Researcher: The target is an alanyl-tRNA synthetase class IIc N-terminal domain-containing protein from Mesangiospermae.

Target sequence: MAPAAAPARAVGPTRLAYFDDMWALRSHATVLDVHQEESGRQAVVLDATIFHPQGGGQPADKGIISAGGARFHVEDVRTKDGVVYHYGRFEGSGEGCGHEFNQGEKVSLEVDEERRSLNSRLHSAGHLLDICTSNVGLSHLEPGKCYHFPDGAFVEYKGVIPPDQIQDKKNELEREANKLILEGAKVVKEVVLKYILHRLISSIIYA

Starting minibinder: QLHFGIMIYDPNTDDDDDTVIFIDLDSSPELRELLRSLAKAALRALAGLDAQREATLSAERRARFRRRFRARQ

A model of the two together, with the target as the first chain:
């Protein structure tokens, strides 16, 4: 049960299947590489993946990659140079049928639904608040980092709000958020398009 | 409920005077549906803008926000 050889790596970019359907939590893929990192963690590279890597402030997915008797627990997912690495460990060490994956082997992917749901909702809540911030007259603030982890999610801006306006802006932000929630799906296309245009214009000005 | 922060900082200061606005969004079917719709729309349309957003916050300011967040809970 060990990696059979050092990987020969001429892999192209991983196809990001979660862009096709982010609510598909089960899929299949072909193994391109399995190796062990210096840290001791094992890594699996696939031709396509539904696992969302850590990025855009969103934590990585967790889940299972499996084929035959082999099960690989995905504990972290990262992107490097367009290639997605699934880090974790194989289940059932020492078991006779629990070998690792072979290159070219077709595997099943299963993403943890509750983790994906929470992380993606925190991520999109950040976008909702960005939209609200723009709509309440705070679009002069320069966008900073965002962080969509459950231990303390936030969006950041560079700038200043006069201290005596803070409570009023909080009230305006909550009112605007509640308004958009009630308007629901009928407003999503228009609001997202306006938001994208505003952010593209701001990116050009500040780039 | 979803607990979320808006942190606003003056890049010309190096102290603890960041402004933090805490927004609490009540979990409801309407909120959940809106956030799922935004997540779908954002994956392709906003991915590049999200990447630009990652570059700027110091670890120190992030740590200060987390302390305020936990203290509020």
């Amino acid at each position: 049960m060990a990696p059979a050889a050092a990987p020969a790596r001429a892999v192209g970019p991983t196809r990001l299947a979660y862009f096709d359907d982010m609510w598909a939590l089960r899929s299949h893929a072909t193994v391109l590489d399995v190796h062990q990192e210096e840290s001791g963690r094992q890594a699996v590279v696939l031709d396509a993946t539904i696992f969302h890597p850590q990025g855009g402030g969103q934590p990585a997915d967790k889940g299972i990659i499996s084929a035959g008797g082999a099960r690989f627990h995905v504990e972290d997912v990262r992107t490097k140079d367009g290639v997605v690495y699934h880090y974790g460990r194989f289940e059932g060490s020492g078991e006779g049928c629990g070998h690792e994956f072979n290159q070219g082997e077709k595997v099943s992917l299963e993403v943890d639904e509750e983790r994906r749901s929470l992380n993606s909702r925190l991520h999109s809540a950040g976008h909702l608040l960005d939209i609200c911030t723009s709509n309440v007259g705070l679009s002069h603030l320069e966008p900073g980092k965002c962080y969509h982890f459950p231990d303390g999610a936030f969006v950041e801006y560079k700038g200043v709000i006069p201290p005596d306006q803070i409570q009023d802006k909080k009230n305006e932000l909550e009112r605007e958020a509640n308004k958009l929630i009630l308007e629901g799906a009928k407003v999503v296309k228009e609001v997202v398009l306006k938001y994208i245009l505003h952010r593209l214009i701001s990116s050009i000005i500040y780039a | 409920q979803l607990h979320f922060g808006i942190m606003i900082y003056d890049p010309n200061t190096d102290d603890d005077d960041d402004t933090v606005i805490f927004i609490d969004l009540d979990s409801s079917p309407e909120l959940r549906e809106l956030l799922r719709s935004l997540a779908k729309a954002a994956l392709r349309a906003l991915a590049g803008l999200d990447a630009q957003r990652e570059a700027t916050l110091s670890a120190e300011r992030r740590a200060r926000f987390r302390r305020r967040f936990r203290a509020r809970q």

Modeller: All structures and binding outcomes here are computed, with no experiment behind them.

Researcher: Does mutating the binder's phenylalanine 69 to tryptophan strengthen or weaken the complex?

Modeller: Neither, in the prediction. In the binder's third helix, Phe69 lies against the target's Asp151 and Gly152, while the larger ring keeps only Gly152. The starting design remains the running best.

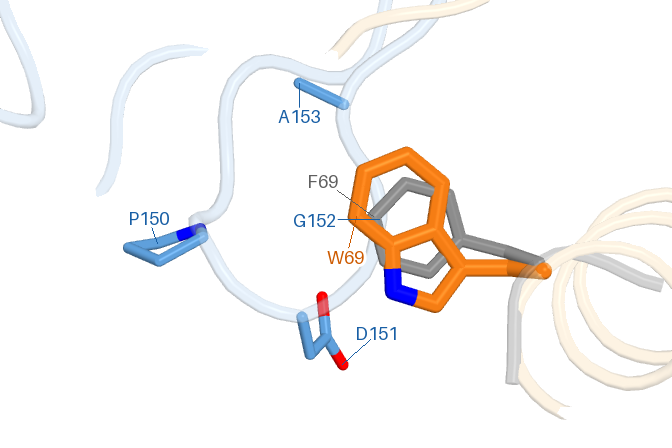
Phenylalanine 69 to tryptophan near target Asp151 and Gly152, with the old side chain gray, the new one orange and target residues blue. Only one of the repeated predictions is pictured each time, with dashes for its possible hydrogen bonds; the discussion ignores those that don't recur across predictions.

Researcher: Does leucine 25 to isoleucine, in the binder's second strand, improve binding?

Modeller: No, predicted binding is far worse. Leu25 only grazes the target's Leu128 and Ala177, yet the variant has no reliable docked position. Such light contacts don't explain the loss.

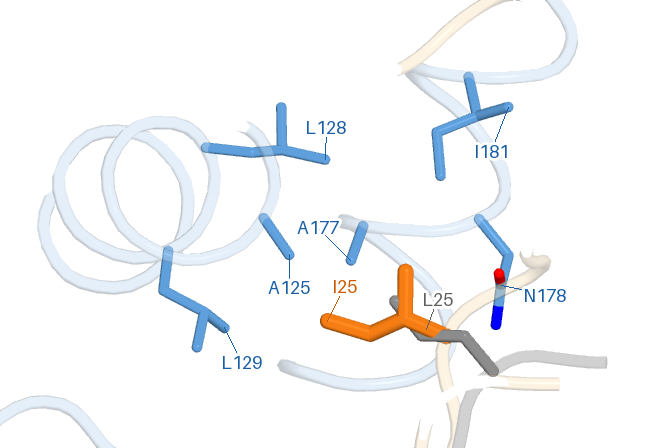
Leucine 25 to isoleucine near target Leu128 and Ala177.

Researcher: What does phenylalanine 4 to arginine do?

Modeller: It greatly weakens predicted binding. Phe4, in the binder's first strand, nestles among the target's Leu122, Ala125, Leu129 and Phe154. Arginine yields no convincing complex, probably because this greasy pocket suits a charge poorly.

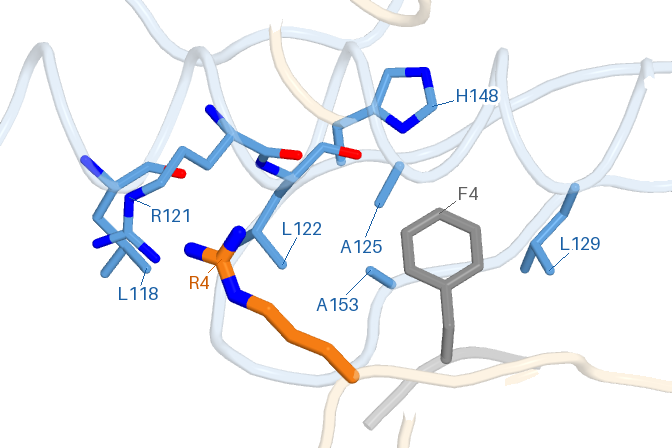
Phenylalanine 4 to arginine, laid onto the earlier pose, near target Leu122, Ala125 and Leu129.

Researcher: Does leucine 38 to phenylalanine weaken or strengthen the association?

Modeller: It weakens it in the model. From the binder's first helix, Leu38 touches the target's Ser124 and Leu128. The ring meets His127 and Val192 instead, and binder Leu34 loses target Ile181, suggesting that the bulk displaces the helix.

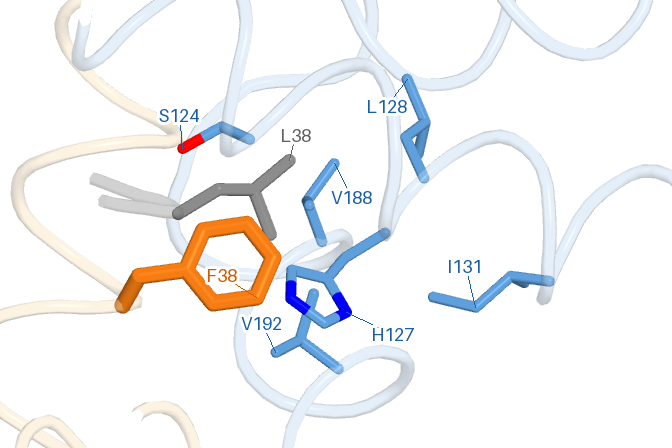
Leucine 38 to phenylalanine near target Ser124, His127, Leu128 and Val192.

Researcher: Could phenylalanine 4 to glutamate, methionine 7 to phenylalanine and tyrosine 9 to glutamine together weaken the interaction?

Modeller: Yes, severely, by prediction. No dependable binding arrangement emerges. The binder's Met7 and Tyr9 normally pair through their backbones with the target strand around Tyr157. Another charge in the pocket for Phe4 is a plausible cause, but this step cannot separate the mutations.

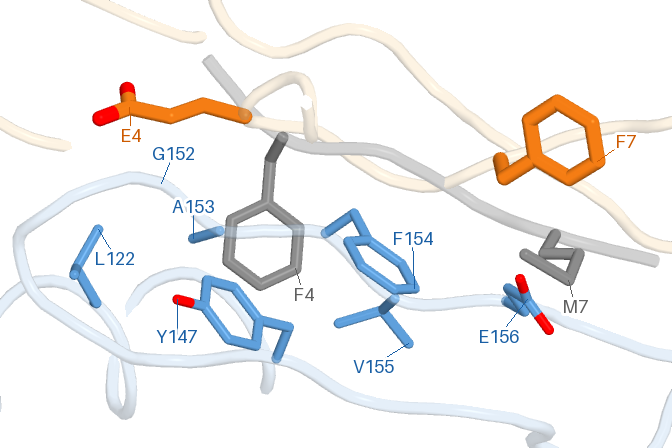
Phenylalanine 4 to glutamate and methionine 7 to phenylalanine near target Leu122, Phe154 and Glu156.

Researcher: Does glutamate 30 to tyrosine strengthen or weaken the complex?

Modeller: It is expected to weaken it. Glu30, in the binder's first helix, just brushes the target's Ile181. Tyrosine also skims Leu182 and Gly184 without settling against them. These contacts offer no clear reason for the decline.

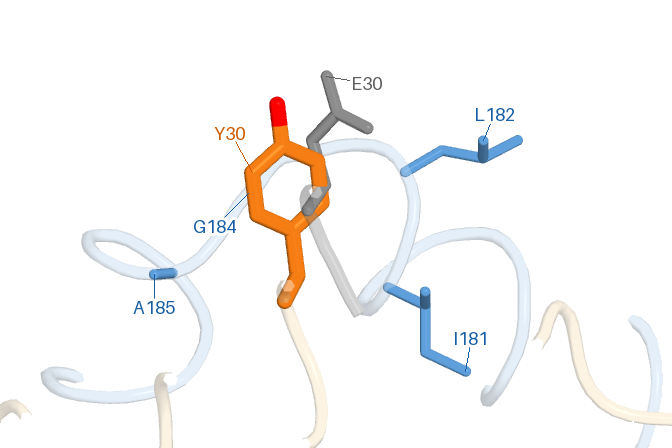
Glutamate 30 to tyrosine near target Ile181, Leu182 and Gly184, with the old binder laid onto the new pose.

Researcher: Does phenylalanine 65 to tyrosine improve binding?

Modeller: No, the prediction is roughly neutral. Either ring, in the binder's third helix, rests on the target's Gly152 and Phe154. Tyrosine trades packing against target Ala153 for a hydrogen bond to its backbone, perhaps an even exchange. The running best is unchanged.

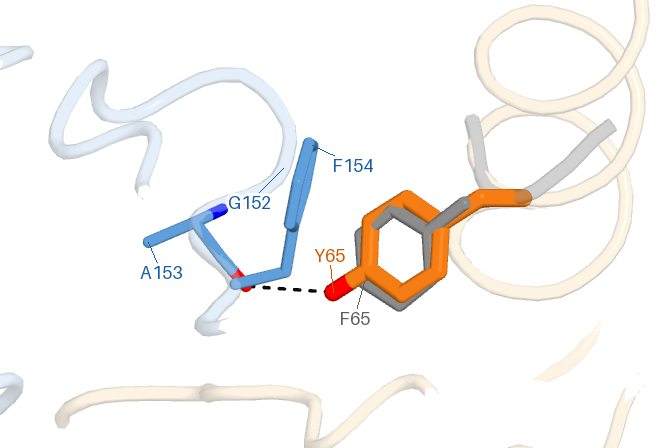
Phenylalanine 65 to tyrosine beside target Gly152, Ala153 and Phe154.

Researcher: What does leucine 34 to isoleucine do?

Modeller: It weakens modelled binding sharply. This residue in the binder's first helix keeps the target's Ile181 but swaps Leu128 and Leu180 for Gly184 and Val188. Neighboring binder Leu35 also loses target Ala125. The helix may sit differently in this design, though the cause is uncertain.

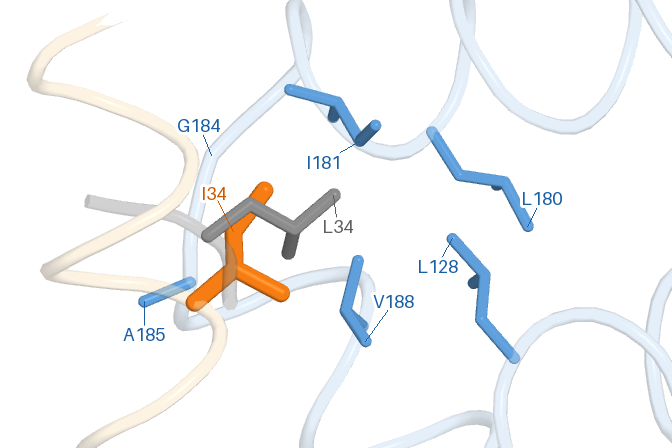
Leucine 34 to isoleucine among target Leu128, Leu180, Ile181, Gly184 and Val188.

Researcher: Does methionine 7 to isoleucine weaken or strengthen the association?

Modeller: It strengthens the predicted association. Isoleucine keeps methionine's backbone hydrogen bonds to the target's Val155 and Tyr157, and adds packing against Phe154 and Glu156. Side chains that branch near the backbone favor strands, which may help too. This becomes the running best.

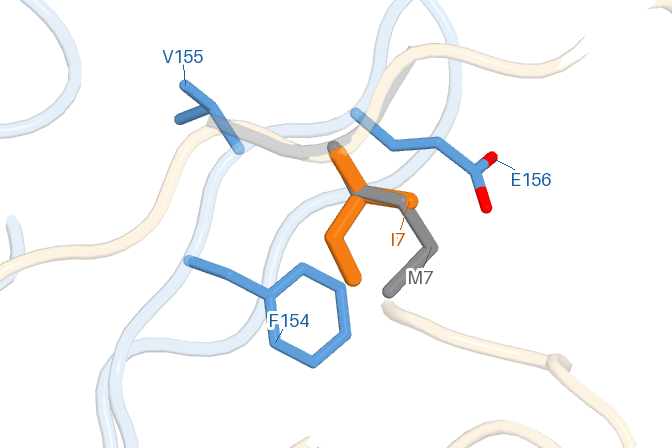
Methionine 7 to isoleucine beside target Phe154, Val155 and Glu156.

Researcher: Could isoleucine 23 to valine, serine 27 to aspartate and arginine 32 to leucine weaken that design's interaction?

Modeller: Yes, they likely weaken it. In the binder's second strand, the shorter Val23 keeps the target's Leu129 and Glu174 but loses Leu173. Binder Asp27, in a loop, gains a salt bridge to target Arg121. Binder Leu32 removes a positive charge near that arginine and touches target Trp23, but gives up a hydrogen bond to Ser117. The losses may outweigh the gains, and none of these mutations carries forward.

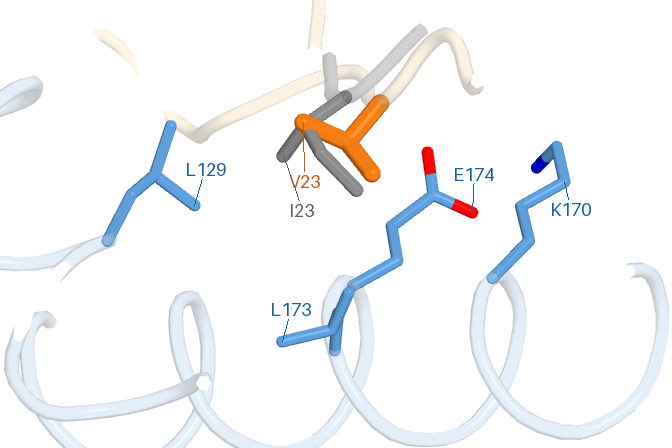
Isoleucine 23 to valine near target Leu129, Leu173 and Glu174.

Researcher: With Ile7 in the binder, does phenylalanine 69 to tryptophan strengthen or weaken the complex?

Modeller: This time the model says it weakens it. Both rings contact the target's Asp151 and Gly152, but binder Arg61 loses its salt bridge to target Glu156, and binder Leu35 loses target Leu128. The cost may arise away from the mutation.

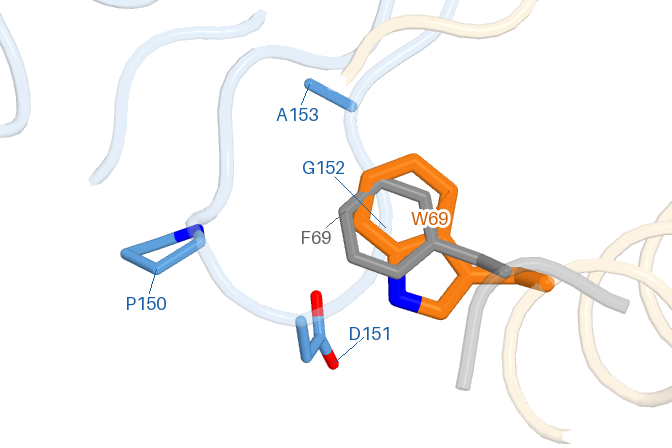
Phenylalanine 69 to tryptophan beside target Pro150, Asp151 and Gly152.

Researcher: Does leucine 35 to asparagine improve binding?

Modeller: No, computed binding is much worse. Leu35, in the binder's first helix, lies against the target's Arg121, Ser124, Ala125 and Leu128. Asparagine makes only a hydrogen bond to Ser124, which apparently cannot replace that nonpolar packing.

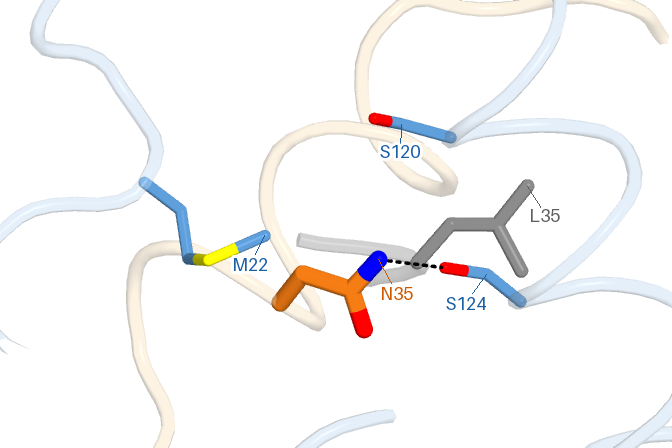
Leucine 35 to asparagine near target Ser124, with the old binder laid onto the new pose.

Researcher: What do leucine 35 to phenylalanine, alanine 55 to glycine and threonine 56 to proline do together?

Modeller: They weaken predicted binding. The binder's Phe35 keeps the target's Ser124 but leaves Arg121, Ala125 and Leu128 for His127 and Val192. In a binder loop, Gly55 loses alanine's backbone hydrogen bond to target Cys146, and Pro56 loses threonine's faint contact with target Lys145. The ring may fit poorly, but no mutation can be blamed alone.

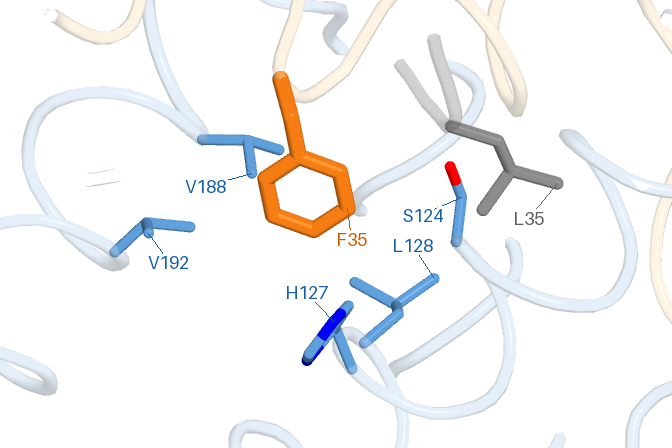
Leucine 35 to phenylalanine near target Ser124, His127 and Val192, with the old binder laid onto the new pose.

Researcher: Do serine 27 to aspartate, leucine 34 to isoleucine and alanine 55 to glycine weaken or strengthen the association?

Modeller: They strengthen it in the prediction, and all three join Ile7 in the running best. Where binder Ser27 had no stable contact, aspartate forms a salt bridge with the target's Arg121. Binder Ile34 keeps target Ile181 and Val188 while trading Leu128 for Gly184, and binder Gly55 again loses the bond to target Cys146. The charge pair may help, but each mutation has also appeared in a poorer variant, so credit belongs to the combination.

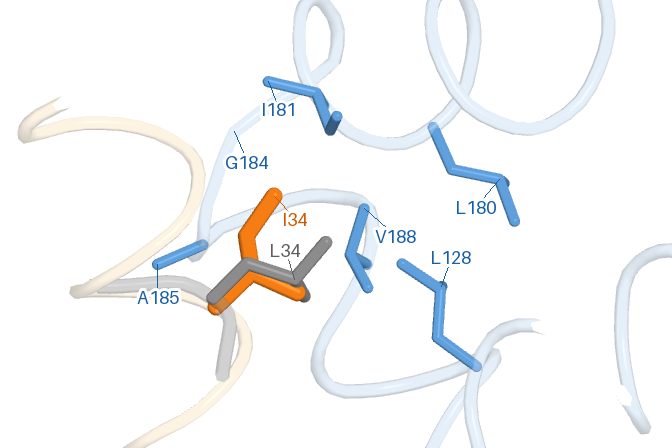
Leucine 34 to isoleucine near target Ile181, Gly184 and Val188.

Researcher: Could isoleucine 8 to valine weaken the interaction?

Modeller: Yes, a large loss is predicted. In the binder's first strand, Ile8 touches the target's Tyr157, Val160 and Ile161. The shorter valine loses Tyr157 while gaining Leu141 and Gly159, and binder Ile21 loses target Leu173. The binder's strands may shift, though these contacts hardly explain so large a drop.

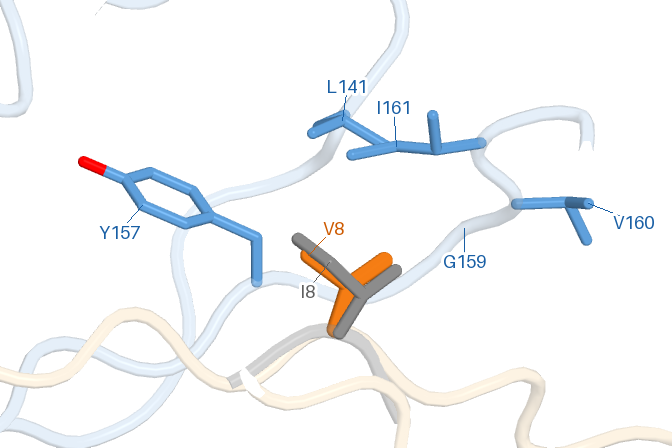
Isoleucine 8 to valine near target Tyr157, Val160 and Ile161.

Researcher: Which design is best overall?

Modeller: The one carrying methionine 7 to isoleucine, serine 27 to aspartate, leucine 34 to isoleucine and alanine 55 to glycine. Its modelled interface is confident, and its predicted binding is far better than the starting design's.

Final sequence: QLHFGIIIYDPNTDDDDDTVIFIDLDDSPELREILRSLAKAALRALAGLDAQREGTLSAERRARFRRRFRARQ

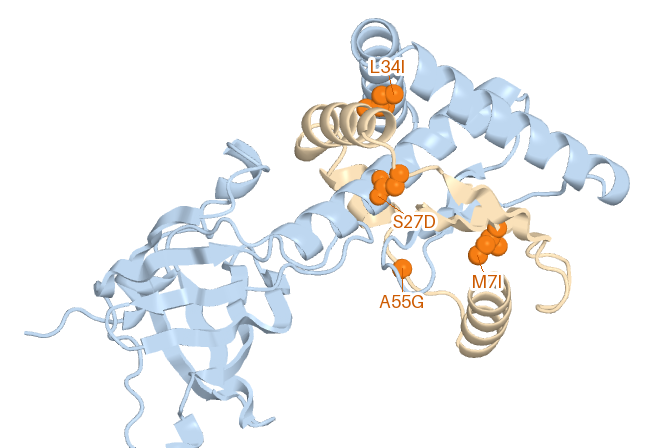
The final complex, with the target pale blue, the binder pale orange and the mutated side chains as orange spheres.

Researcher: What does this target want from a binder?

Modeller: The predictions favor a strand that pairs with the target's backbone from Ala153 to Gly159. On that binder strand, they favor phenylalanine at 4 to fill the nonpolar pocket, and isoleucine at 7 and 8. In the binder's first helix, they favor leucines at 35 and 38 against the target helix bearing Leu128. Aspartate at binder position 27 complements target Arg121, but is supported only alongside Ile34 and Gly55.

In the binder, the predictions argue against charge at 4, a small polar residue at 35, valine at 8, isoleucine at 25, and rings at 30, 38 and possibly 35. Position 65 accepts phenylalanine or tyrosine, while tryptophan at 69 brings no gain. Even conservative swaps can be costly, and isoleucine at 34 shows how much the outcome can depend on the rest of the design.